Nanobody design against a thiol-disulfide oxidoreductase

The target is a thiol-disulfide oxidoreductase from Alphaproteobacteria: MDRWRNRPAEDAPDGLILFDGVCLLCSRWVRFTIDWDPEMRFRFLSIQSEAGRRFAEAMGVSPDAPETNVVILHGRAWFKSDAALTVLAELRSTRRLGLLKRVPRWMRDPVYDVIAQNRYRLFGRSDVCMAPSPADRARFLS

The starting nanobody, numbered sequentially like the target, is: QVQLVESGGGLVQPGRSLRLSCAASGYTLSNSYAAWYRQAPGKQRELVASIFLDVIIEYADSVKGRFTISRDNGKNTVYLQMNSLKPEDTAVYYCNVRRHKYWGQGTQVTVSS

In silico complex, binder last:
Amino acid sequence: MDRWRNRPAEDAPDGLILFDGVCLLCSRWVRFTIDWDPEMRFRFLSIQSEAGRRFAEAMGVSPDAPETNVVILHGRAWFKSDAALTVLAELRSTRRLGLLKRVPRWMRDPVYDVIAQNRYRLFGRSDVCMAPSPADRARFLS
Amino acid sequence: QVQLVESGGGLVQPGRSLRLSCAASGYTLSNSYAAWYRQAPGKQRELVASIFLDVIIEYADSVKGRFTISRDNGKNTVYLQMNSLKPEDTAVYYCNVRRHKYWGQGTQVTVSS
């Protein structure tokens, strides 16, 4: 069965985003999401934190070699390109990008996988986990 | 049938402590979202504390440092330890699981001289 198909997650809080805190692409994605989420609907878990590792394990994501980010929204867990598009669909300025969910996952997840598998080589890696600004610190869970 | 039974409320003096319990039946709390909300007279129900996977814990700013949420999976029970109680903590406290889906009937907490 497709391991990364979105699935019910009514036992989890909405607005939770798991991300790779040492991946520079992932940090830019989080920064973008924070900047366009003035209603503070999303909270972030770095996979490097204890809480992030526990969440990754609960979602079936490898904490040491994560296959995908994870988004909990609308009572569901979303993976790979679904996760990215679900977030974009919630943000006022990028809501139209949610229409890309009409494209089948078998077409868009390979693109996601290429980017994700090469994220450090293409975009860089930090020696330390992303540290939020003091103003955004409440949005990060540990 | 899911049932949530809150207990531990009462009348206490300011500065004292109470421990609220929410015992669940028909639903297994382990590794699930659970939360405490409260509603004071004339006010909207507000989140007080929530717990998910025992390590993802959130508190309202007004109770941070004074209240502690915890869970005992063996007893299928969620707790709220309320220390340094203030008169503004006076409210009916509700247990919630599955994020707004299942609610208890509430337990009254009154903090008064």

All structures and binding outcomes here are computed, not measured.

The F52Y/R98W mutant is predicted to have higher affinity than the starting design. In the binder's CDR2, Tyr52 keeps phenylalanine's contacts with target Ala12, Pro13, Leu16 and Phe55. In CDR3, Trp98 still lies against target Glu10 but gives up arginine's salt bridges to Glu10 and Asp11, and binder Lys101 loses its own to Glu10. Binder Arg99 gains contact with target Ala12. The contacts do not clearly explain the improvement, and both mutations carry forward.

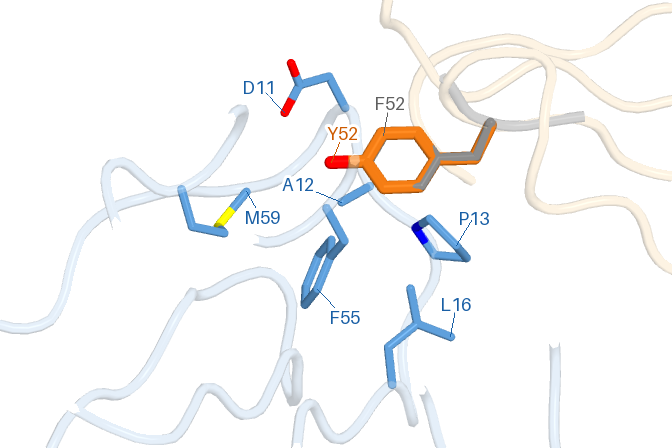
F52Y near target Ala12, Pro13, Leu16 and Phe55, with the old side chain gray, the new one orange and target residues blue. In every panel, a dashed line is a polar contact in that particular model; the text counts only contacts that most of the models share.

For mutant S32D/I56L, predicted binding is greatly diminished. Binder Ser32, in CDR1, only grazes target Asp11, whereas Asp32 presses a like charge against it, probably causing repulsion. CDR2 Leu56 adds target Ala51 and Leu141 to isoleucine's contact with Leu45, but binder Tyr52 loses target Leu16.

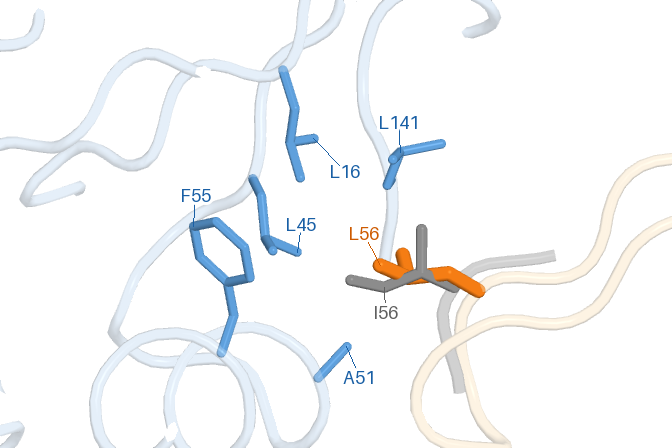
I56L among target Leu16, Leu45, Ala51, Phe55 and Leu141.

Modelled with the target, N31T/S32Y is a much weaker binder than the best design so far. Neither Asn nor Thr at binder position 31 makes steady contact, and Tyr32, like serine, hardly reaches target Asp11. However, neighboring Tyr33 loses its backbone hydrogen bond to that aspartate and its packing against target Ala12 and Pro13. The pair may unsettle CDR1, and a new salt bridge from binder Asp54 to target Arg54 does not compensate.

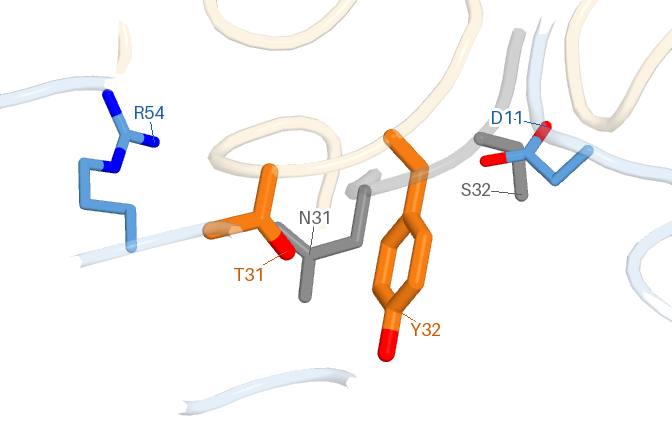
N31T and S32Y with target Asp11 and Arg54.

Y52E/I56L is computed to be strongly unfavorable. No reliable binding pose emerges, so the new contacts are unknown. Replacing the binder's Tyr52 ring with a carboxylate would put charge in a nonpolar patch, a plausible cost, though Leu56 may contribute.

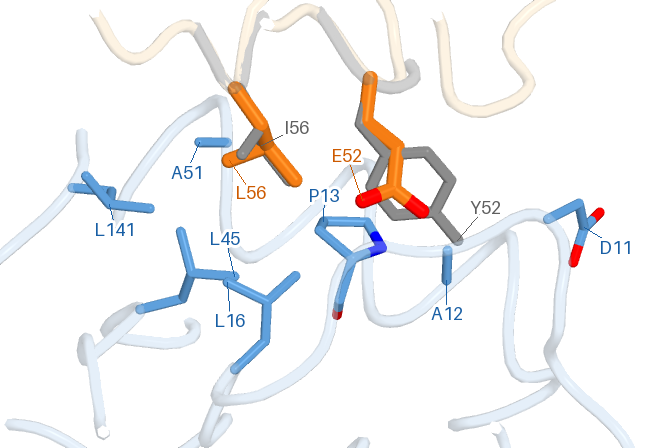
Y52E and I56L laid onto the earlier design's pose, near target Ala12, Pro13, Leu16, Leu45 and Leu141.

Predicted binding strength for Y33V is far lower than for the best design so far. Binder Val33 keeps the backbone hydrogen bond to target Asp11 and packs against that residue, but no longer covers Ala12 and Pro13. Binder Arg99 also loses those two, and Tyr52 loses target Leu16. A short, branched side chain apparently cannot replace a flat ring on this target loop.

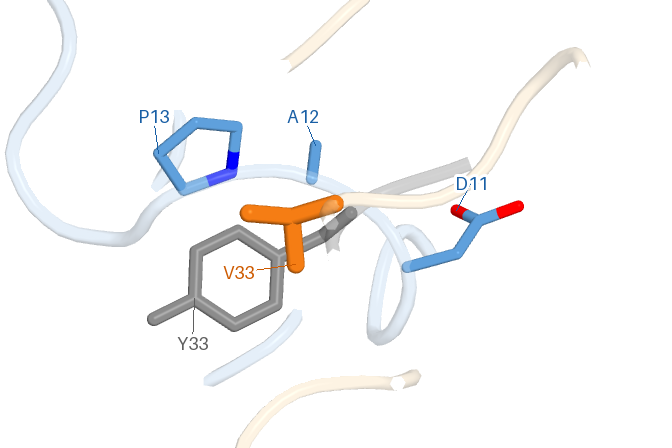
Y33V beside target Asp11, Ala12 and Pro13.

The L53T mutant's predicted affinity is also much lower, and its pose is uncertain. Binder Leu53, in CDR2, rests on Phe55 and Ala58 of a target helix. Threonine is shorter and more polar, and probably covers this hydrophobic surface poorly.

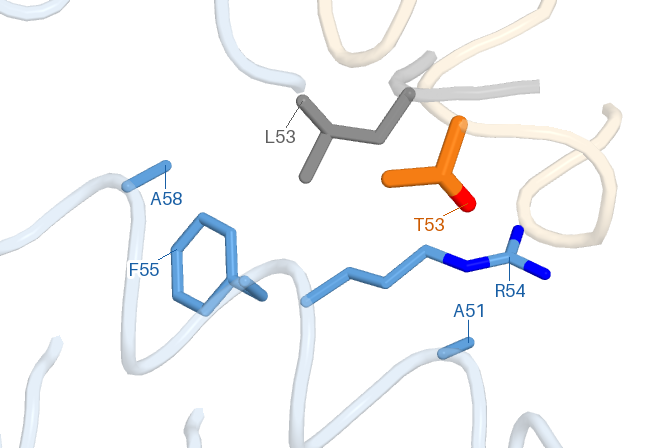
L53T with target Ala51, Arg54, Phe55 and Ala58.

With N31L/E58A, modelled binding falls sharply and the binder cannot be placed with confidence. Its Asn31 has no steady contact to lose, while CDR2 Glu58 forms a salt bridge with target Arg43 and touches Leu141. Removing that charge pair is the likelier cause, although an effect of Leu31 cannot be excluded.

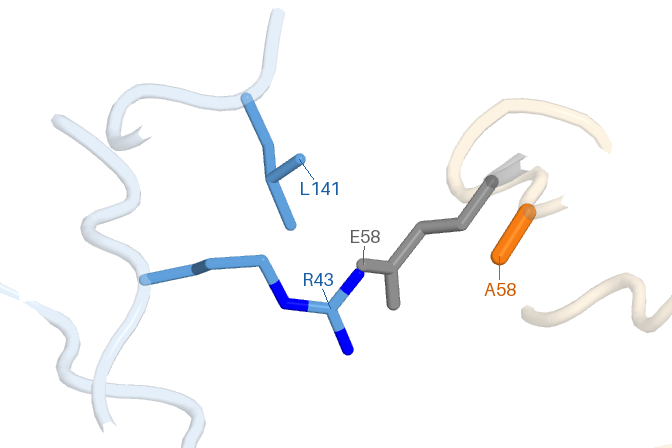
E58A near target Arg43 and Leu141.

In the modelled complex, V55K/W98K binds about as well as the best design so far, and is not kept. Binder Lys55, in CDR2, retains valine's packing against target Ala51 and Arg54 and adds a salt bridge to Glu50. Lys98 adds one to target Glu10, which tryptophan only lies against. These charge pairs may barely repay the cost of shedding water, or the two mutations may offset each other.

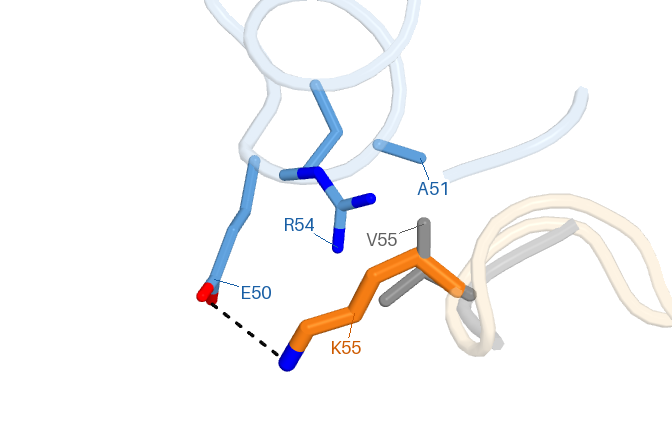
V55K beside target Glu50, Ala51 and Arg54.

L53W has a strongly unfavorable predicted effect and yields no dependable pose. Tryptophan is hydrophobic but probably too bulky for the place binder Leu53 occupies against target Phe55 and Ala58. Together with L53T, this suggests that fit matters here as well as hydrophobicity.

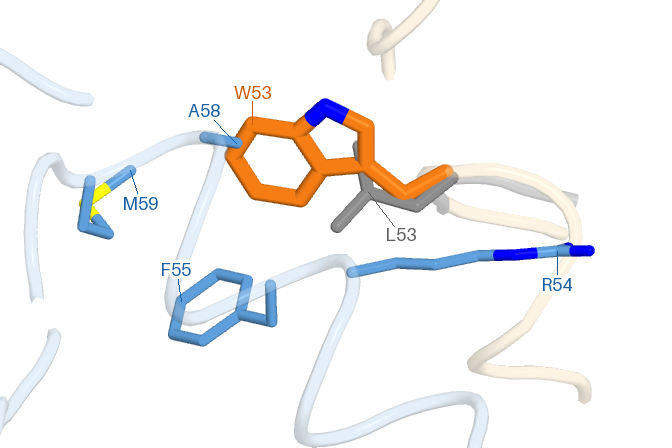
L53W with target Arg54, Phe55, Ala58 and Met59.

Computed binding strength for S32K is higher than for the best design so far. Binder Lys32 packs against target Asp11, which serine only brushes. Binder Arg99 gains a backbone hydrogen bond to target Glu10 while losing contact with Pro13. The lysine forms no salt bridge, but its positive charge plausibly suits this acidic loop, consistent with the poor result for the Asp32 mutant. S32K joins F52Y/R98W.

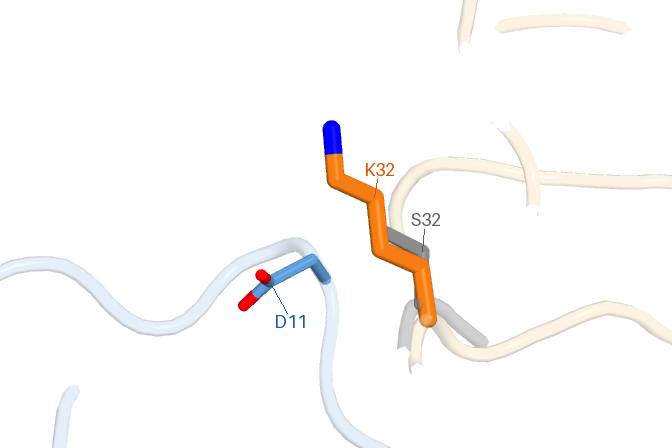
S32K beside target Asp11.

The predicted affinity of V55A/E58M is lower than that of this new best design. Binder Ala55 still touches target Ala51 but no longer reaches Arg54. Uncharged Met58 gives up target Arg43 and Leu141 and settles against Pro13. Either the lost helix packing or the lost salt bridge could be responsible.

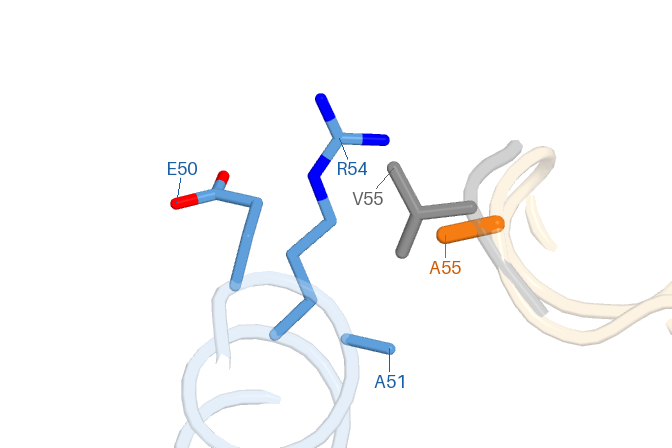
V55A near target Glu50, Ala51 and Arg54.

For mutant I56L alone, predicted binding is diminished. Binder Leu56 again reaches target Ala51 and Leu141 as well as Leu45, but binder Tyr52 again loses target Leu16, and Leu53 loses target Ala58. Leucine's different branching seems to gain contacts at the expense of its CDR2 neighbors.

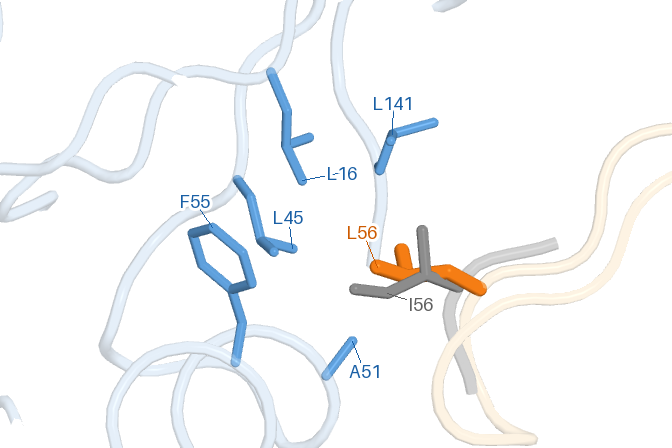
I56L with target Leu16, Leu45, Ala51, Phe55 and Leu141.

Y33H/E58N is modelled as a weaker binder than the best design so far. Binder His33 preserves tyrosine's backbone bond to target Asp11 and its packing on Ala12 and Pro13. Asn58 reduces the salt bridge with target Arg43 to a hydrogen bond and loses Leu141, making it the likelier liability. Binder Arg99 also trades its backbone bond with target Glu10 for a hydrogen bond to the Ala12 backbone.

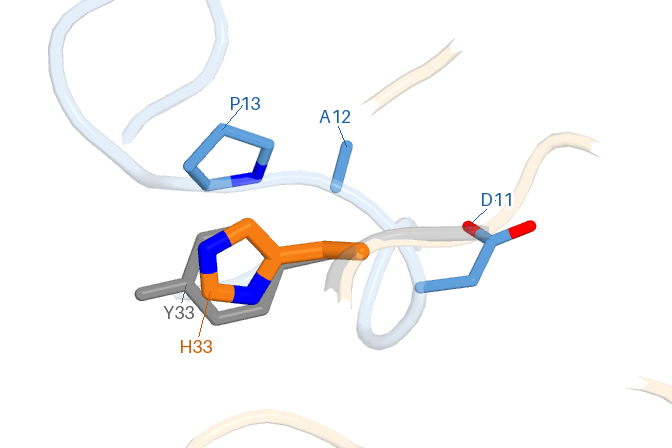
Y33H beside target Asp11, Ala12 and Pro13.

Y27S/L53R is predicted to be strongly unfavorable, with no trustworthy pose. Binder Tyr27, in CDR1, only skims target Asp11, whereas Leu53 packs on target Phe55 and Ala58 and makes a backbone hydrogen bond to Arg54. Arginine would bring a long, charged side chain to that nonpolar patch, beside a like charge. This fits the other results at position 53, though Ser27 may share the cost.

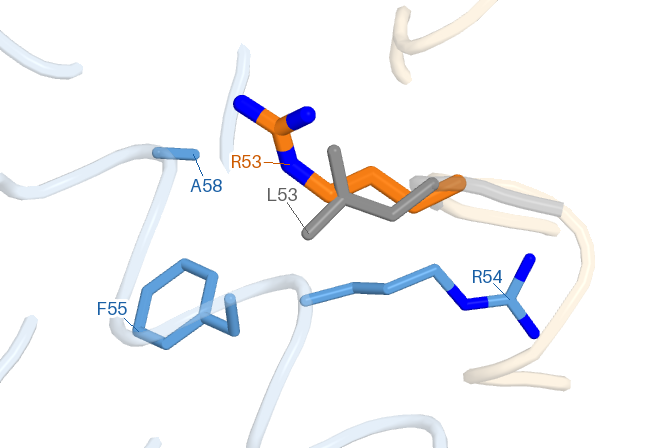
L53R with target Arg54, Phe55 and Ala58.

Predicted binding strength for Y33H/W98R is higher than for the best design so far. Binder His33 again keeps tyrosine's contacts, while Arg98 replaces tryptophan's hydrogen bond to target Glu10 with a salt bridge. Binder Tyr27 gains a hydrogen bond to target Asp11, and Arg99 loses its backbone bond to Glu10. A compact ring and added positive charge may suit the acidic loop, but their contributions cannot be separated. Both carry forward, returning position 98 to its starting residue.

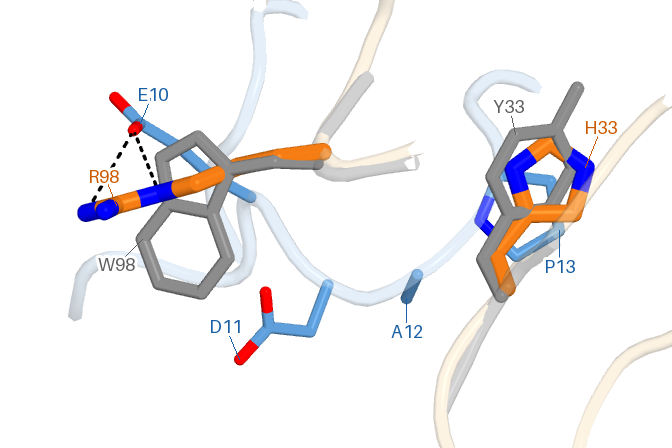
Y33H and W98R along target Glu10, Asp11, Ala12 and Pro13.

The H33Y/V55A mutant's predicted affinity is lower than that of the best design so far. Binder Tyr33 makes the same contacts as histidine, while Ala55 again loses target Arg54. Binder Asn31 also loses a hydrogen bond to that arginine, and Arg99 loses target His74. Both mutants containing Ala55 fare worse, which points toward lost helix packing without isolating it.

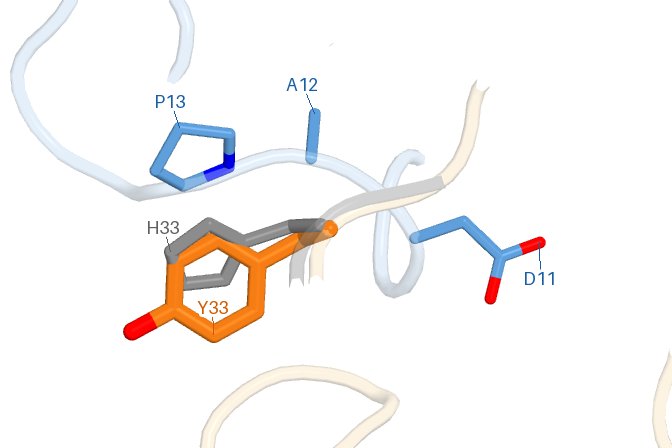
H33Y beside target Asp11, Ala12 and Pro13.

The best design overall differs from the start by S32K/Y33H/F52Y, has a confidently modelled interface and is predicted to bind far better: QVQLVESGGGLVQPGRSLRLSCAASGYTLSNKHAAWYRQAPGKQRELVASIYLDVIIEYADSVKGRFTISRDNGKNTVYLQMNSLKPEDTAVYYCNVRRHKYWGQGTQVTVSS

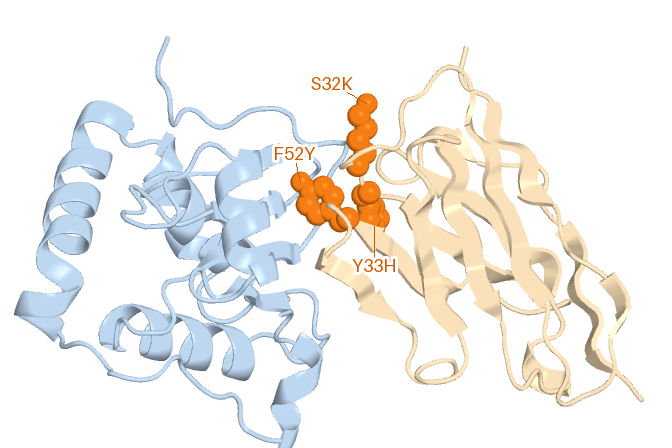
The final complex, with the target pale blue, the binder pale orange and side chains that differ from the start as orange spheres.

The predictions favor a binder that meets the target's acidic loop with positive charge and flat rings. Binder Lys32 lies against target Asp11, while Arg98 and Arg99 pair with target Glu10 and Asp14. Position 98 also accommodates Trp or Lys, and only Lys32 shows a predicted gain in isolation. Position 33 needs a ring, His or Tyr, over target Ala12 and Pro13, with its backbone bonded to Asp11.

In CDR2, the predictions favor closely fitted, mostly nonpolar side chains: an aromatic ring at 52 between the target's loop and its Leu16 and Phe55, Leu53 on target Phe55 and Ala58, and Ile56 against target Leu45. Binder position 55 appears to need enough reach for target Arg54, as Val or Lys provides. Binder Glu58 is worth keeping opposite target Arg43, since every mutant replacing it fares worse, although each carries another mutation.

The models argue against acidic residues at binder positions 32 and 52, the N31T/S32Y pair, Val at 33, Thr, Trp or Arg at 53, and Leu at 56. Added contacts or salt bridges do not reliably improve predicted binding, especially when neighboring residues lose their packing.